Mutating a nanobody against a Mor domain protein

A serine sits near the C-terminus of the target, where a helix gives way to a loop, with an isoleucine and two glutamates close by. This mix of polar, greasy and charged side chains belongs to a Mor transcription activator domain-containing protein from Brochothrix thermosphacta.

The target sequence, possibly one domain of that protein: MLEDKKAWNTVYKEIANYIGEEKTIRLFNAYKGTNIAFPMRLISRESVKKIIASGHPERSVNQLAVETGYSERNIRRLIKELKLESIEVLDNEHVL

The starting nanobody: EVQLVESGGGLVQAGGSLRLSCVASGITYRSTVMAWYRQPPGNERDWVATILGEETNYADSVKGRFTVSRDNAKNTLYLQMNSLEPEDTATYYCWDFASDIWGQGTLVTVSS

Computed backbone of the complex, before any changes:
């Protein structure tokens, strides 16, 4: 049954077109019995925040989007989130 | 207003060390994301190192030689530069992510 690719679900047939049947079976066996949704993006949101905070040259929102595969809207959102997270409340007295 | 003032630059022999300081003033918060950049003569500004909370990240060209750190009590960011090379010659700038403010820079010259 596993050796008959025609019996496979379509996603595994498609994966096998890229990495071959043997590697596809290894991938299946590594994750069988689990429920995994593939993220739309390879790069994590936390890694994008690190890229925003560092790197060279100084990058525009457009450049960050191209480099990371995130939309410009998402890049702007992540910049805003990082700015809020980058502010540590110093002063319980001053907040009052 | 947030103001950043770098200091500690100067002339140093190759193989030597320098420690740069960046004092932040006029802030009502502690910024947890700050960075060092440098601009070599006649070139574009290059990223050097970032401190993000407790994490540090470095450009490949300075890894193992430079260390970024901060003293929150003094609102001061440091860059310890060891094993300096002539290619490290640049004006070094401190940058605060939250305010998007830059210092005026401090010149480091490494002679062979």
């Amino acid at each position: 049954m596993l050796e008959d690719k025609k019996a496979w679900n379509t996603v595994y047939k498609e994966i096998a077109n890229y990495i071959g049947e043997e590697k596809t079976i290894r991938l299946f066996n590594a994750y069988k019995g689990t429920n995994i949704a593939f993220p739309m993006r390879l790069i994590s949101r936390e890694s994008v925040k690190k890229i925003i905070a560092s790197g060279h040259p100084e990058r525009s929102v457009n450049q960050l989007a191209v480099e990371t595969g995130y939309s410009e809207r998402n890049i702007r959102r992540l910049i805003k989130e990082l700015k809020l997270e980058s502010i540590e409340v110093l002063d319980n007295e001053h907040v009052l | 207003e947030v103001q950043l003032v770098e200091s500690g630059g100067g002339l140093v022999q190759a193989g030597g060390s320098l420690r740069l300081s960046c004092v932040a003033s006029g802030i009502t918060y502690r910024s947890t994301v700050m960075a060092w950049y440098r601009q070599p003569p006649g070139n574009e500004r290059d990223w050097v190192a970032t401190i993000l909370g407790e994490e540090t990240n470095y450009a490949d060209s300075v890894k193992g030689r430079f260390t970024v750190s901060r003293d929150n009590a003094k609102n001061t960011l440091y860059l310890q530069m060891n094993s300096l090379e002539p290619e490290d010659t640049a004006t070094y700038y401190c940058w605060d992510f939250a305010s998007d403010i830059w210092g005026q820079g401090t010149l480091v010259t490494v002679s062979s």

The structures here are modeled, so read every effect on binding as a prediction, not a measurement. Each candidate is built on the best design so far, the incumbent, and compared with it. All mutations are in the nanobody, and numbering runs sequentially along each chain instead of following an antibody scheme.

The first candidate combines Y29->W and R30->N in CDR1 with W95->M in CDR3, and predicted affinity falls. Neither it nor the starting nanobody can be placed reliably on the target, so contacts cannot explain the difference.

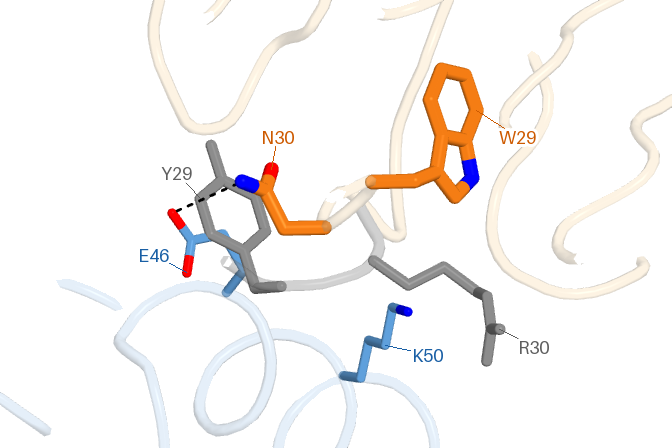
R30->N and Y29->W near target E46 and K50, with the old binder laid onto the new pose; old side chains are gray, new ones orange and target residues blue. Throughout, dashed lines are the polar contacts of just the one model drawn; the text follows the consensus of the predictions, so the two can differ.

T28->A, Y29->F and T32->I, all in CDR1, are predicted to destabilize the complex. Each removes a hydroxyl, but the greasier loop still finds no definite way to bind.

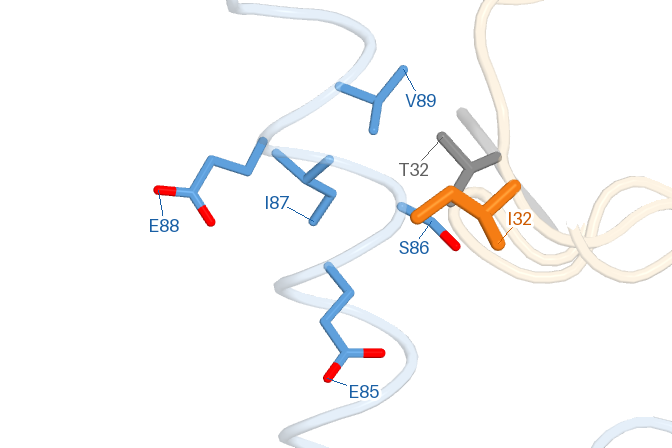
T32->I beside the target stretch from E85 to V89.

With Y29->Q in CDR1 and T50->S in CDR2, predicted affinity falls again. An aromatic ring and a methyl group are lost, with no trustworthy pose to show whether either matters. The starting nanobody remains the incumbent.

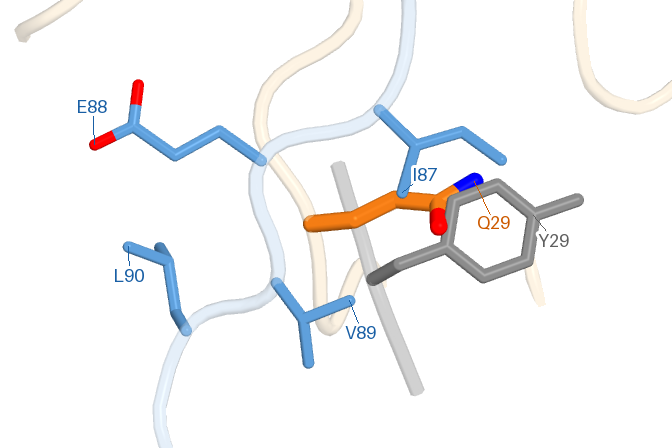
Y29->Q with target I87, E88, V89 and L90.

T32->L in CDR1 and A98->P in CDR3 are predicted to stabilize the complex. A defined pose now appears: L32 lies against target S86, and their backbones share a hydrogen bond, while P98 rests on target S86 and I87. Leucine offers more nonpolar surface, and proline may stiffen its loop, though their contributions cannot be separated. Both are carried forward.

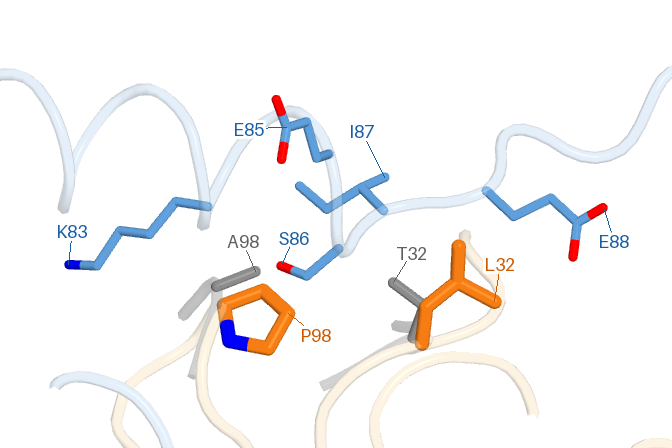
T32->L and A98->P with target K83 and E85 through E88.

Pairing L32->T with V33->A makes predicted affinity fall sharply. In the incumbent, both residues press on target S86; with smaller side chains, the pose becomes uncertain. Keeping P98 is evidently not enough to offset this pair.

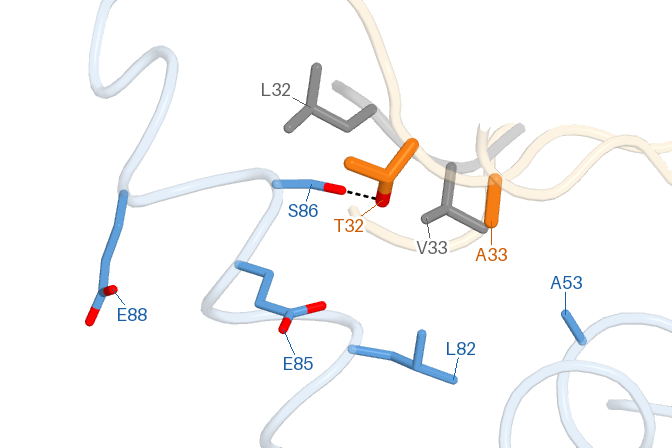
L32->T and V33->A near target A53, L82 and S86.

R30->K and T50->K are predicted to destabilize the complex greatly. Binder R30 holds target E88 through a salt bridge and a backbone hydrogen bond, while T50 hydrogen-bonds to the backbone of target A53. The candidate has no reliable placement. Lysine keeps arginine's charge but lacks its flat guanidinium group, and may be too long to replace a threonine so close to the target backbone.

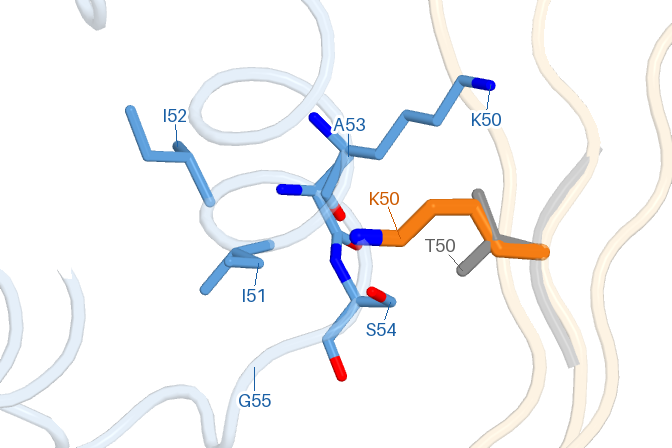
T50->K laid onto the earlier design's pose, beside target K50 through G55.

After T28->S and V33->G, predicted affinity falls steeply, and the model no longer settles on a pose. Binder T28 has no lasting target contact, whereas V33 leans on target S86. Glycine removes that side chain and may loosen CDR1, although an indirect effect of S28 is also possible.

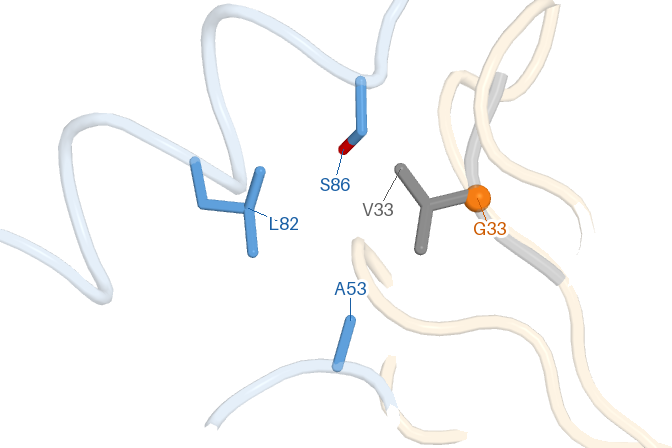
V33->G laid onto the earlier design's pose, with target A53, L82 and S86.

L32->K with V33->G leaves predicted affinity about level. K32 keeps the backbone bond and packing with target S86 and also reaches target E88, while G33 only grazes S86. Elsewhere, framework R45 gains a salt bridge to target E58, and binder F97 shifts from target I52 to A53. These gains may offset the missing valine, which is dispensable in this setting. The incumbent stays.

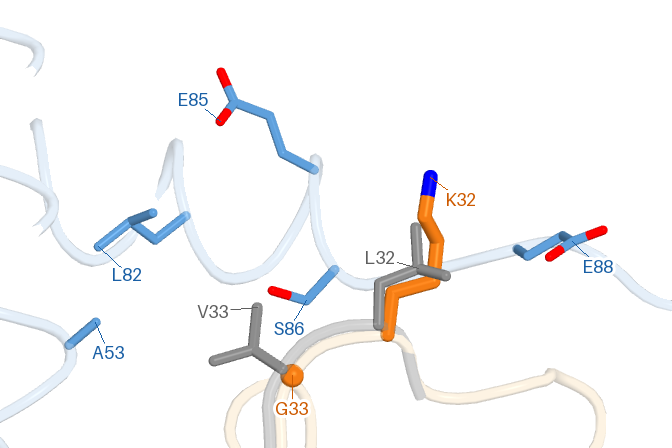
L32->K and V33->G with target A53, L82, S86 and E88.

The next candidate carries L32->Y, L52->W and P98->D, and is predicted to destabilize the complex severely. Its position on the target is unresolved. Tryptophan may crowd the spot where L52, in CDR2, meets target K50, and aspartate puts a charge where proline touches target S86 and the nonpolar I87. The tyrosine's effect on the S86 contact cannot be read from this combination.

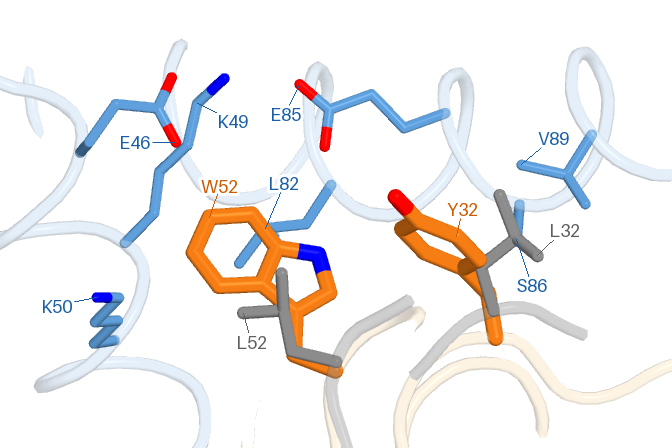
L52->W and L32->Y with target K49, K50, E85 and S86.

S31->Y in CDR1 and E55->L in CDR2 bring a large fall in predicted affinity, and no dependable pose survives. Leucine cannot replace the salt bridge from binder E55 to target K50. S31 only brushes target S86, and there may be too little room for a ring in its place.

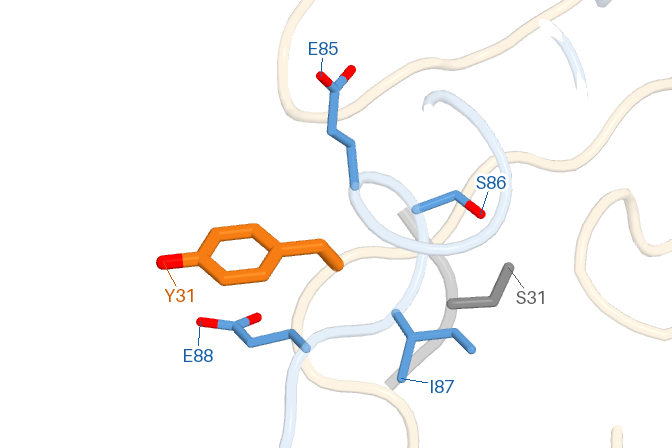
S31->Y laid onto the earlier design's pose, next to target E85 through E88.

With L32->Y and the CDR2 mutation G53->R, predicted affinity rises. Y32 keeps the backbone bond to target S86, spreads across target S86, I87 and E88, and hydrogen-bonds to E88. Where glycine makes no steady contact, R53 hydrogen-bonds to the backbone of target E85. Both side chains bring hydrogen-bond donors to an acidic stretch, which plausibly explains the gain. This candidate becomes the incumbent.

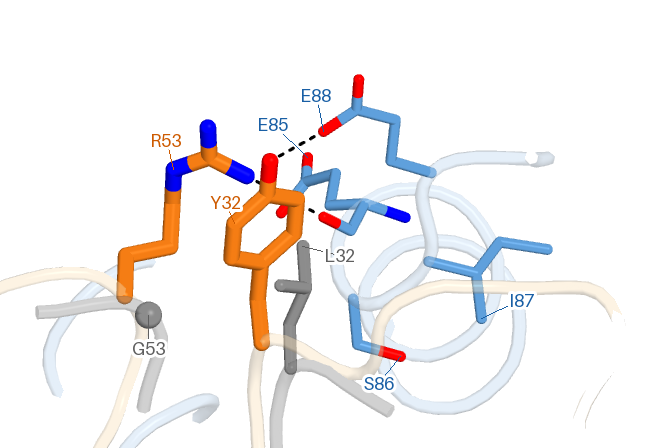
L32->Y and G53->R with target E85, S86, I87 and E88.

R30->N and A35->L are predicted to destabilize the complex strongly, leaving its geometry in doubt. Asparagine lacks the charge and reach with which R30 pairs with target E88 and lies along target L90. Binder A35 just touches target A53, so leucine may overfill that space.

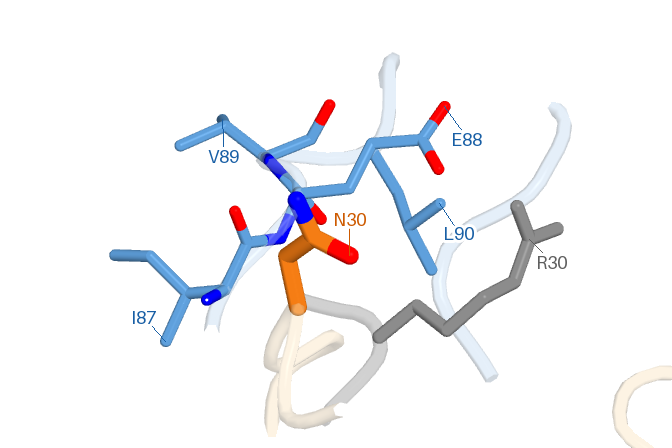
R30->N laid onto the earlier design's pose, with target I87 through L90.

Predicted affinity falls a long way with V33->G and E55->S, and again no clear pose emerges. The mutations remove valine's contact with target S86 and glutamate's salt bridge to target K50. Since G33 is tolerated alongside K32, the lost charge is a reasonable suspect, but glycine may behave differently next to Y32.

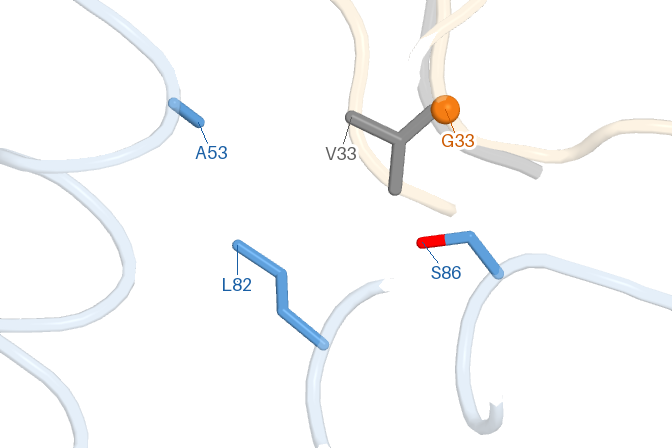
V33->G near target A53, L82 and S86.

In CDR3, F97->L and P98->A are predicted to destabilize the complex. The incumbent's F97 nestles among target I52, L82 and K83, with P98 against target S86 and I87. The candidate cannot be placed with confidence, perhaps because smaller side chains cover this largely nonpolar patch poorly and the loop loses proline's restraint.

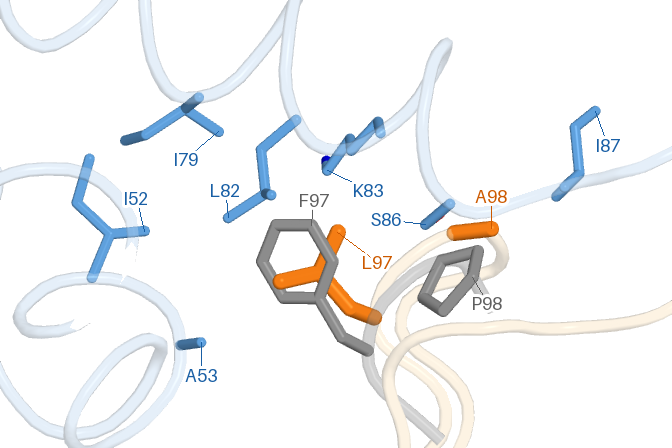
F97->L and P98->A with target I52, L82, K83, S86 and I87.

Y32->L, N57->L and D100->Y together make predicted affinity rise sharply. In CDR3, D100 has no steady partner, whereas Y100 hydrogen-bonds to target H56 and lies against target K83. In CDR2, L57 lightly touches target K50, A53 and S54, where asparagine holds nothing. L32 gives up tyrosine's hydrogen bond to target E88 and its contact with I87, but keeps the backbone bond to S86. Salt bridges also form from binder R45 to target E58 and from binder R53 to target E85. Y100 is an attractive explanation, since it offers both a ring and a hydroxyl, but no candidate isolates it. All three mutations enter the incumbent.

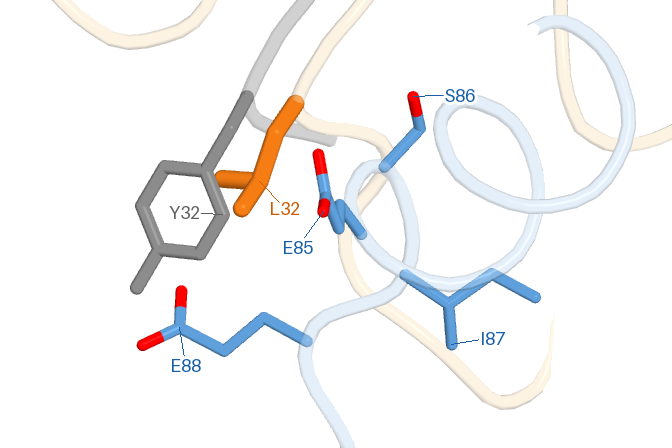
Y32->L beside target E85 through E88.

With L32->H and F97->E, predicted affinity falls. H32 preserves leucine's contacts and adds a hydrogen bond to target E88. E97, however, touches only target L82, losing I52 and K83. Binder R53 also loses its salt bridge to target E85, although Y100 gains packing against target H56. The likeliest cost is placing a carboxylate in the greasy spot that suits phenylalanine. Neither mutation is kept.

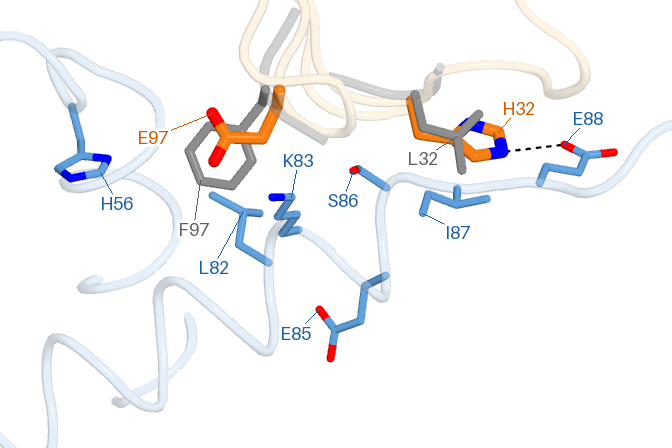
F97->E and L32->H with target H56, L82, K83, S86 and E88.

The best design overall therefore carries T32->L, G53->R, N57->L, A98->P and D100->Y. Its predicted affinity is far above that of the starting nanobody, and its interface is modeled with moderate confidence.

Its sequence: EVQLVESGGGLVQAGGSLRLSCVASGITYRSLVMAWYRQPPGNERDWVATILREETLYADSVKGRFTVSRDNAKNTLYLQMNSLEPEDTATYYCWDFPSYIWGQGTLVTVSS

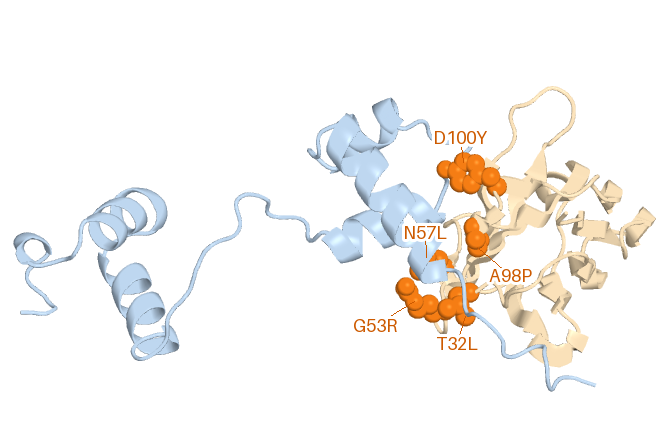
The whole final complex, with the target pale blue, the binder pale orange and side chains that differ from the start as orange spheres.

The predictions favor a binder whose CDR1 runs along the end of the target's helix, with backbone hydrogen bonds from position 32 to target S86 and from position 30 to target E88. Arginine at 30 adds a salt bridge. Position 32 accepts leucine, tyrosine or lysine in suitable company, while valine is the safer choice at 33. Around this stretch, the favored charges complement the target's: binder R53 for target E85, binder R45 for target E58, and binder E55 for target K50.

In CDR3, the predictions favor rings: F97 against target I52, L82 and K83, P98 against target S86 and I87, and Y100 reaching target H56. Framework Y37, W47 and W102, never varied here, complete the modeled interface along target S54 to E58. The changes to avoid are acidic residues at binder positions 97 and 98, loss of charge at 30 or 55, and extra bulk at 31, 35, 50 or 52. Each of these warnings is an inference, because every candidate changes more than one residue.